An antibody Fv against a bacterial cupin domain

The surface this antibody covered lies on a bacterial cupin type-2 domain-containing protein, where short strands and an acidic turn sit beside exposed hydrophobic side chains. Neighbouring loops add both positive and negative charges. All structures and binding outcomes here were computed, and none was measured.

Target sequence: MSETIQAAGYLARQADTPEVREAWGTLFWMVGEKEMPGAEQTLGVVEIKPGQRNPLHSHPNCEELLFVLSGTCEHLLGDETFQMGPGSVIRIPRGVKHWARCTSDEPLRAVIAFSAPDRRAINHEGEGSA

Starting Fv: VH: QVQLQESGPGLVKPSETLSLTCTVSGFSVSTRGVHWVRQAPGKGLEWLGVINPGGDKDYNTPFTSRLTISVDTSKNQFSLKLSSVTAADTAVYYCARRHILYFVHWGQGTLVTVSS VL: EIVLTQSPDFQSVTPKEKVTITCRASQSVHKNLHWYQQKPDQSPKLLIKHASTLESGIPSRFSGSGSGTDFTLTINSLEAEDAATYYCQQSDSDIITFGQGTKLEIK

The predicted pose of the binder on its target:
């Protein structure tokens, strides 16, 4: 039986964190205003399936860091793409459109951190792509 | 290393379409986008828009109905089309490459005059 | 749209003078504010990035400061070659905007 991380307020484990499943991968939100009331940052783990990417999006209220734990990806950041592997980090400034596409045979796993406890996202899928 | 060069007609008639190309070298058009910026004579810089890798586009609000930015990967070229031009569209047009947030590489610019 | 308002529009300056140019944003752009120098008939040149970081190859007499809505470009001990138009640019939004420009001329 998974423990609710809200009862602890200060410690979370990914294994006890609810999965947010998407067609392209899975998110684990471990720290944030809902998960740990009083937090000043957001932190989670993202898993992206081989060959898949998360949607094109931006964060109007915060900066993001993405640190690769395992796997490899191509990461879009504004008007550039970057290749990333384990131990690398990318800083995603506020308002910059981005996605990560898993390029390895195993899933991409990464820590994602945000400079606000209430991270917001704007979905840009379909803008200009038609 | 990184070079951008604008080209196109220097004179365009009112109500017609202004059409420019930006030929690039020193980077792959599949991994890097290009921005368009213009400057009317004696005036400041005005950002027009961008096409990013993957085809996503952003246009400055006044131009959303008239502006098309595109890329041709086989020619290493970006294109700008601005329809229904008037004398107010007379400007030097630049293509520029941004390093995430700020512009590092600029073309020389090409003057386009809108006149009958 | 984020409007950037520079002051002054124009300034006649003497070599060796300290010159201050300001840029005010209509809303916070945090530190996503960059400065460019443009000489006549030339493309803009990046001077300062992220409000205060000097671009490689730019003389140390140039400096930048500020965050949020109020930003300053400073030229300590102006040189004749610094006669140019200066622009601020924000990148806090998908829609990029520039200030209207500040022209410096040598007296």
């Amino acid at each position: 039986m998974s423990e609710t991380i809200q009862a602890a307020g200060y410690l979370a484990r990914q294994a006890d964190t609810p999965e947010v499943r998407e067609a392209w991968g899975t998110l684990f939100w471990m720290v944030g205003e809902k998960e740990m009331p009083g937090a000043e940052q957001t932190l989670g783990v993202v898993e992206i399936k081989p060959g898949q990417r998360n949607p094109l999006h931006s964060h109007p209220n915060c900066e993001e860091l993405l640190f690769v734990l395992s796997g490899t990806c191509e990461h879009l950041l504004g008007d550039e793409t970057f290749q990333m592997g384990p131990g690398s980090v990318i800083r995603i400034p506020r308002g910059v459109k981005h996605w990560a596409r898993c390029t390895s045979d195993e899933p991409l796993r990464a820590v994602i951190a945000f400079s606000a406890p209430d991270r917001r996202a704007i979905n840009h899928e379909g803008e200009g792509s038609a | 290393q990184v070079q951008l060069q604008e080209s196109g007609p220097g004179l365009v008639k009112p109500s017609e379409t202004l059409s420019l190309t930006c030929t690039v070298s020193g980077f792959s058009v599949s991994t890097r986008g290009v921005h368009w910026v213009r400057q009317a004579p004696g005036k400041g810089l005005e950002w027009l828009g961008v096409i990013n890798p993957g085809g996503d586009k952003d246009y400055n609000t006044p131009f959303t109905s008239r502006l098309t930015i595109s890329v041709d990967t086989s020619k290493n070229q970006f294109s700008l089309k601005l329809s229904s031009v008037t004398a107010a569209d007379t400007a030097v047009y630049y293509c520029a490459r941004r390093h995430i947030l700020y512009f590092v590489h600029w073309g020389q610019g090409t003057l386009v005059t809108v006149s009958s | 749209e984020i409007v950037l308002t520079q002051s002054p529009d124009f300034q006649s300056v003497t070599p060796k003078e300290k010159v201050t140019i300001t840029c005010r944003a209509s809303q916070s752009v945090h530190k996503n504010l960059h400065w460019y120098q443009q000489k006549p008939d030339q493309s803009p040149k990046l001077l300062i990035k992220h409000a205060s970081t000097l671009e490689s190859g730019i003389p140390s007499r140039f400096s930048g400061s500020g965050s949020g809505t109020d930003f300053t470009l400073t030229i300590n001990s102006l040189e004749a070659e610094d006669a140019a138009t200066y622009y601020c640019q924000q990148s806090d939004s998908d829609i990029i905007t520039f200030g209207q420009g500040t022209k410096l001329e040598i007296k």

Numbering is sequential along each chain rather than by an antibody scheme. Binder residues carry VH or VL, and residues without a chain label are the target's. At the start, VH Gly33 and VH His35 hydrogen-bonded to Asp79, VH Arg32 paired with Glu80, and VH Ile100 lay against Leu77, Glu80, Phe82 and Pro93. Each mutant was built on the working design, meaning the best so far.

VH T31K+D58N seemed to leave predicted affinity higher. VH Lys31 kept the threonine's backbone hydrogen bonding to Thr81 and added a salt bridge to Glu74. VH Asn58 gave up a salt bridge to Lys97 but removed a negative charge near Glu127. Elsewhere, VH Arg97 paired with Glu80 and VH Arg98 with Asp79. Better charge matching probably helped, though neither swap could be credited alone. Both were carried forward.

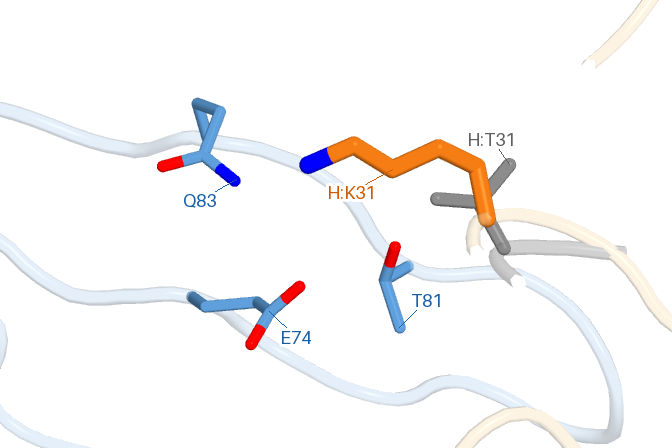
VH T31K beside Glu74, Thr81 and Gln83, with the old side chain gray, the new one orange and target residues blue. Here and below, any dashes link polar atoms that lie close in one sampled model; the discussion ignores those that don't recur across predictions.

VH K57T+N58D, compared with the working design, produced looser predicted binding. VH Lys57 had rested against Gly128 and shared a backbone hydrogen bond with it, while VH Asn58 had only grazed Lys97. The mutant could not be placed reliably, so its contacts offered no explanation, and it was dropped.

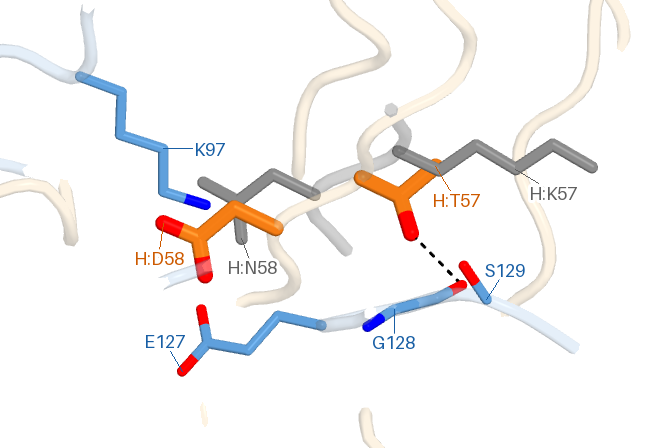
VH K57T+N58D near Lys97, Glu127 and Gly128.

In silico, VH R32G+V34M lowered affinity sharply. No dependable complex emerged. Glycine removed the side chain that had lain against Glu80 and balanced its charge, a plausible cause. VH Val34 had made no steady target contact, but a longer methionine might have disturbed the loop from within.

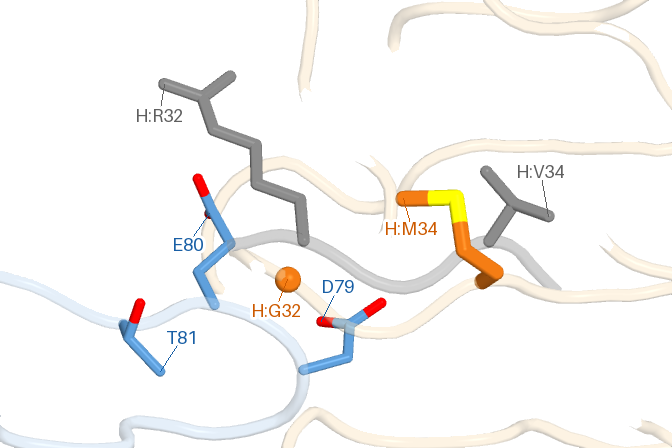
VH R32G+V34M laid onto the earlier design's pose, beside Asp79, Glu80 and Thr81.

With VH R32E+N52D, the Fv was predicted to bind far less readily. VH Arg32 had paired with Glu80, and VH Asn52 had sat against Leu76 and Asp79. The new arrangement was uncertain, but both swaps would bring carboxylates toward the acidic turn, making repulsion a reasonable reading.

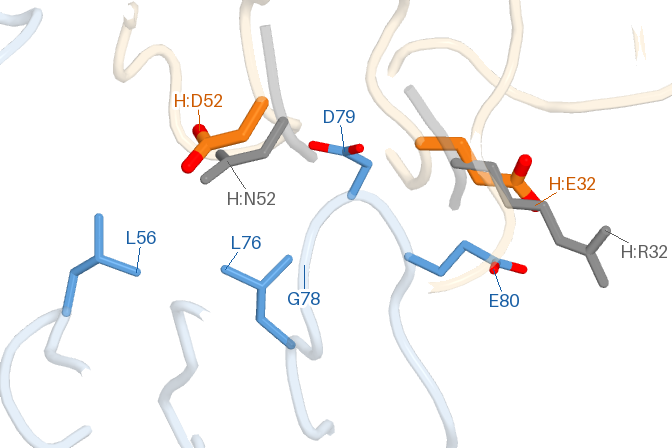
VH R32E+N52D around Leu76, Asp79 and Glu80.

VH D56E+K57T appeared to leave computed affinity much lower. The original residues had touched Leu56 and Gly128, respectively, and the mutant found no convincing position. This second loss involving VH Thr57 suggested that a short, branched side chain suited the site poorly, although the swap was not isolated.

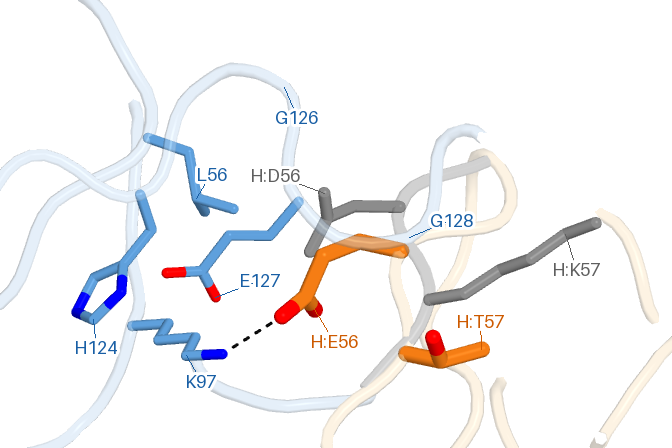
VH D56E+K57T near Leu56, Lys97 and Gly128.

Against the working design, VH V34A+K57T produced far looser modelled binding. There was again no trustworthy geometry. Of the replaced residues, only VH Lys57 had steadily touched the target, at Gly128, which added to the suspicion of threonine. VH Ala34 might also have left a cavity beneath CDR-H1.

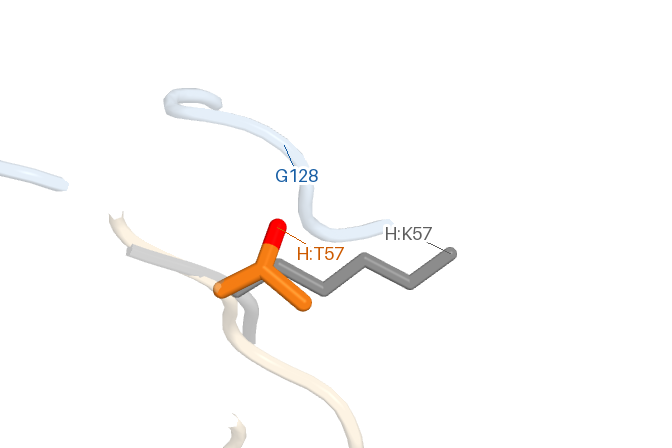
VH K57T beside Gly128.

By calculation, VH G33S+G54Q scarcely altered affinity. VH Ser33 preserved the backbone hydrogen bond to Asp79, and VH Gln54 settled against Trp99, which the glycine had only brushed. The added contact brought no net benefit, and neither swap was kept.

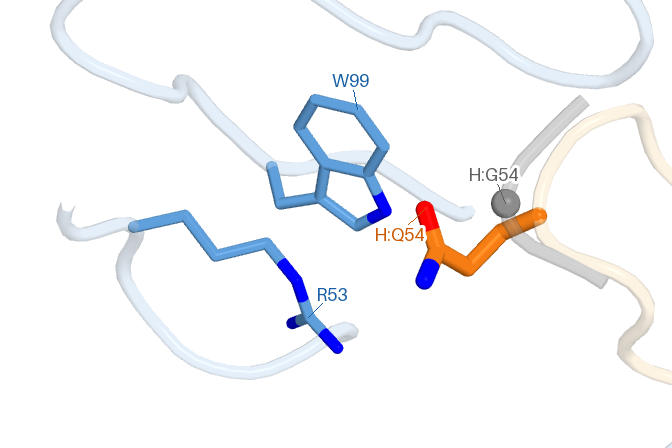
VH G54Q with Arg53 and Trp99.

Carrying VH N58D + VL H30Y, the Fv was expected to bind about as before. VH Asp58 recovered its salt bridge to Lys97, VL Tyr30 leaned on Arg94 as the histidine had, and VH Ile100 gained contact with Glu80. A surface salt bridge may only just repay the cost of shedding water. The working design stayed unchanged.

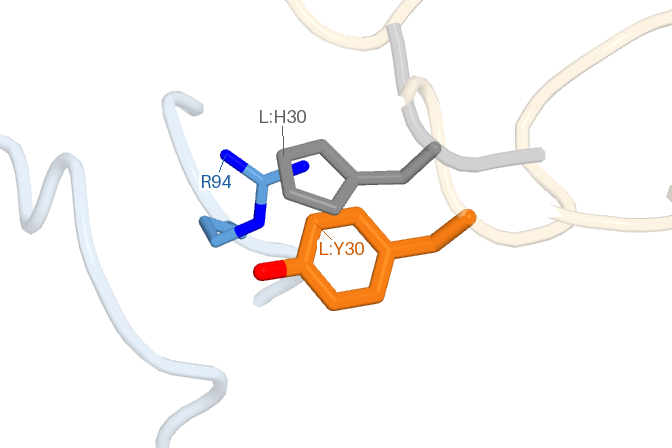
VL H30Y beside Arg94.

VH V50D+R97Y seemed to leave predicted affinity far lower. VH Val50 had been at the edge of contact with Asp79, and VH Arg97 had paired with Glu80. The mutant had no reliable placement, but adding an acid while removing a base would probably disfavour approach to this acidic turn.

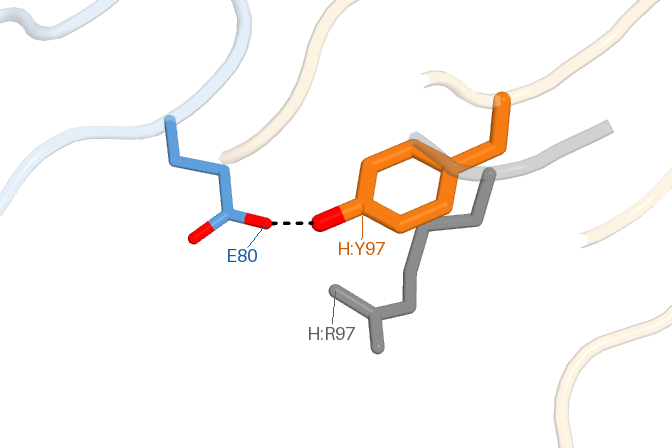
VH R97Y beside Glu80.

VH P53V+I100L gave much looser computed binding than the working design. VH Pro53 had fitted against Leu76, Asp79 and Thr81, and VH Ile100 against Leu77, Phe82 and Pro93. Their replacements could not be located with confidence. Since both remained nonpolar, side-chain shape or proline's backbone restraint probably mattered.

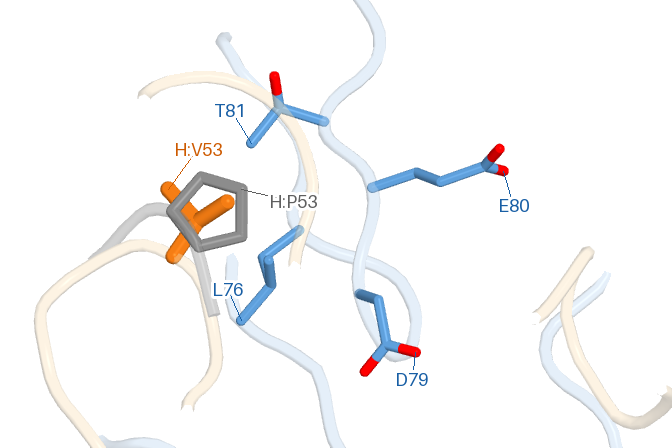
VH P53V with Leu76, Asp79, Glu80 and Thr81.

In silico, VH D56E+V104D raised affinity greatly. VH Glu56 touched Leu56 as the aspartate had, and neither residue at VH position 104 made steady target contact. Glu80 gained a backbone hydrogen bond from VH Ile100 and lost its salt bridge with VH Arg97. These contacts hardly explained so large a gain. Possibly VH Asp104 drew VH Arg97 into the pairing common at the base of CDR-H3, helping to shape the loop. Both swaps entered the working design.

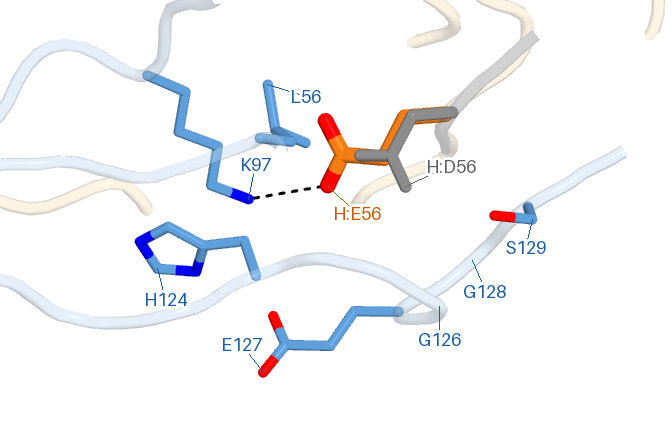
VH D56E near Leu56, Lys97, His124 and Glu127.

With VH V29S + VL H30Y, the Fv was predicted to bind much as before. VH position 29 stayed out of steady contact. VL Tyr30 still lay against Arg94 but lacked the histidine's hydrogen bond, while VH Val50, VH Asn52 and VH Arg98 closed around Asp79. These changes were presumably small or offsetting, and the swaps were left behind.

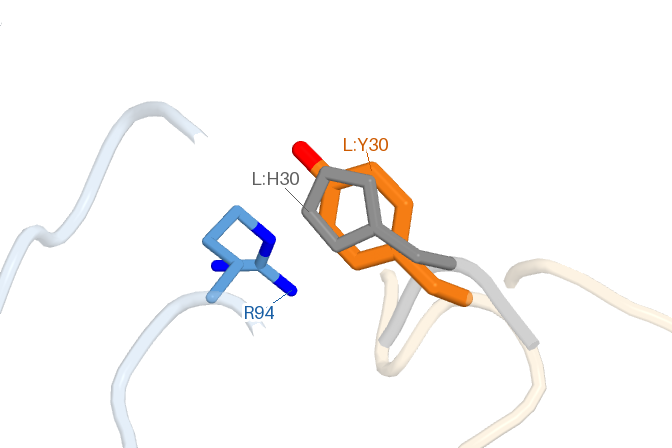
VL H30Y next to Arg94.

VH H35Q+H99G appeared to leave modelled affinity much lower. VH His35 had hydrogen-bonded to Asp79 and pressed against it, while VH His99 had hydrogen-bonded to Glu80. No credible complex was obtained. Glycine has no side chain to offer, and flexible glutamine may not mimic a ring, so the hold on the turn probably suffered.

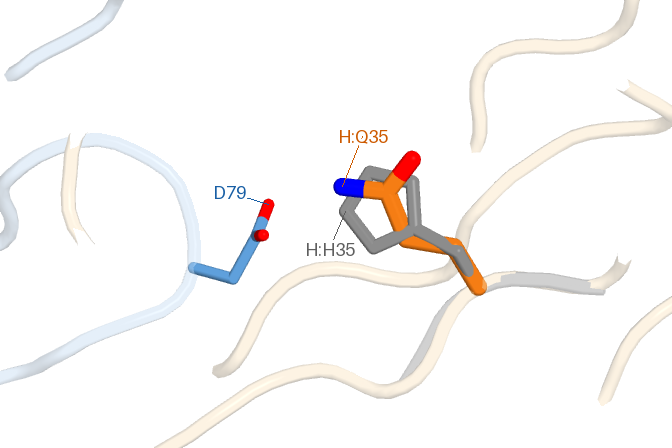
VH H35Q laid onto the earlier design's pose, beside Asp79.

VH N58D+L101M, set against the working design, produced tighter predicted binding. VH Asp58 turned a glancing contact with Lys97 into a salt bridge, despite nearby Glu127. VH Met101 rested on Pro93, whereas the leucine had touched Val96, and VH Ile100 lost its own Pro93 contact. VH Val50, VH Asn52 and VH Arg98 drew against Asp79. Because VH N58D had appeared earlier without a gain, flexible methionine was a tempting explanation, but the background and partner swaps differed. Both were kept.

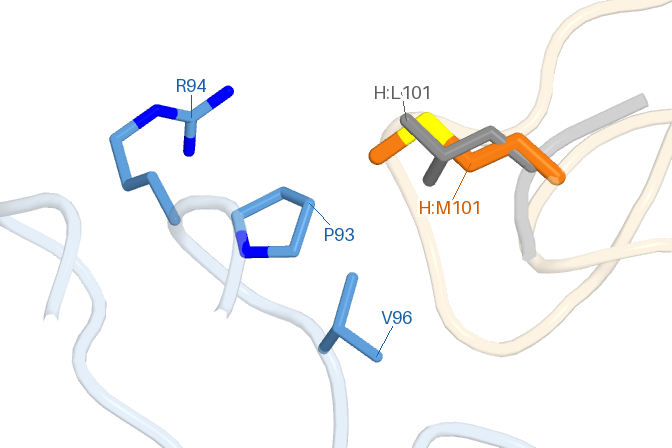
VH L101M with Pro93, Arg94 and Val96.

By calculation, VH G33A+K57T lowered affinity steeply. VH Gly33 had bonded to the Asp79 backbone and VH Lys57 had touched Gly128, while the mutant's position was unresolved. Serine had been tolerated at VH position 33, so alanine's bulk seemed a weaker suspect than the recurring threonine.

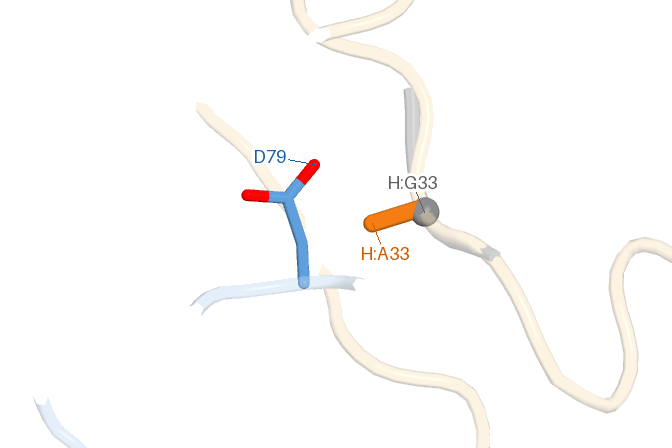
VH G33A laid onto the earlier design's pose, beside Asp79.

Bearing VH N52Y+R98K, the Fv was expected to bind less readily. VH Tyr52 kept the asparagine's contact with Asp79 and reached Leu56, Gly78 and Lys97, but left Leu76. VH Lys98 retained the salt bridge to Asp79, while VH His35 no longer pressed against that residue. The broader contact, even with less like-charge crowding at Glu127, may have cost a snug fit around the turn. The mutant was set aside.

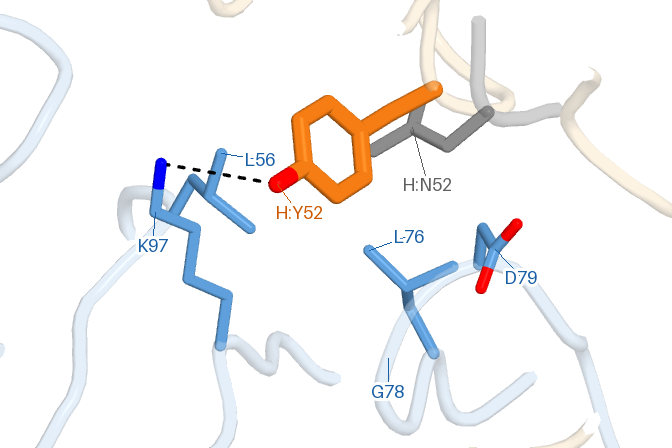
VH N52Y among Leu56, Leu76, Gly78, Asp79 and Lys97.

The best design overall carried VH T31K+D56E+L101M+V104D, with VH position 58 back at its original aspartate. It was predicted to bind far better than the starting Fv, through a confidently modelled interface.

Final Fv: VH: QVQLQESGPGLVKPSETLSLTCTVSGFSVSKRGVHWVRQAPGKGLEWLGVINPGGEKDYNTPFTSRLTISVDTSKNQFSLKLSSVTAADTAVYYCARRHIMYFDHWGQGTLVTVSS VL: EIVLTQSPDFQSVTPKEKVTITCRASQSVHKNLHWYQQKPDQSPKLLIKHASTLESGIPSRFSGSGSGTDFTLTINSLEAEDAATYYCQQSDSDIITFGQGTKLEIK

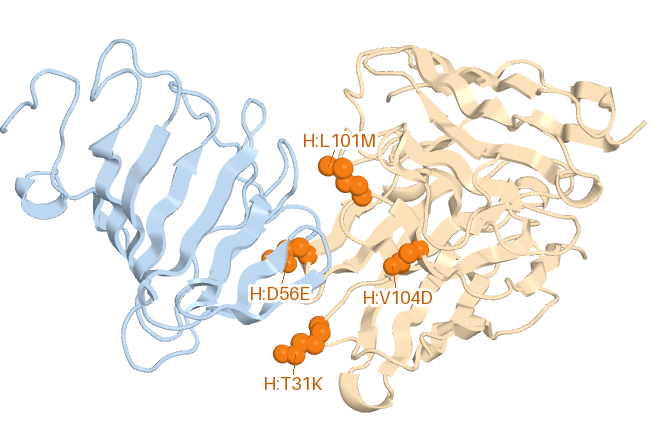
The whole final complex, with the target pale blue, the binder pale orange and side chains that differ from the start as orange spheres.

Above all, the predictions favoured a basic, hydrogen-bonding pocket around the target's Asp79 and Glu80, built from VH Arg32, VH His35, VH Arg98, VH His99 and the backbone at VH position 33. VH Lys31 extended that positive face to Glu74. Alongside it, they favoured compact VH Asn52 and VH Pro53 against Leu76, branched VH Ile100 against Leu77 and Phe82, and nonpolar VH Met101 on Pro93. Acids fitted where the target offered bases: VH Glu56 at Arg53, VL Asp92 at Arg94, and VH Asp58 and VL Asp94 at Lys97. VH Asp104, away from the interface, accompanied the largest gain, while VH position 54 and VL position 30 seemed permissive.

The predictions argued against acids facing the acidic turn, stripping away its hydrogen-bond partners, reshaping VH Pro53 and VH Ile100 together, and replacing VH Lys57 with threonine. Because every swap came with a partner, each preference for a single residue remained an inference.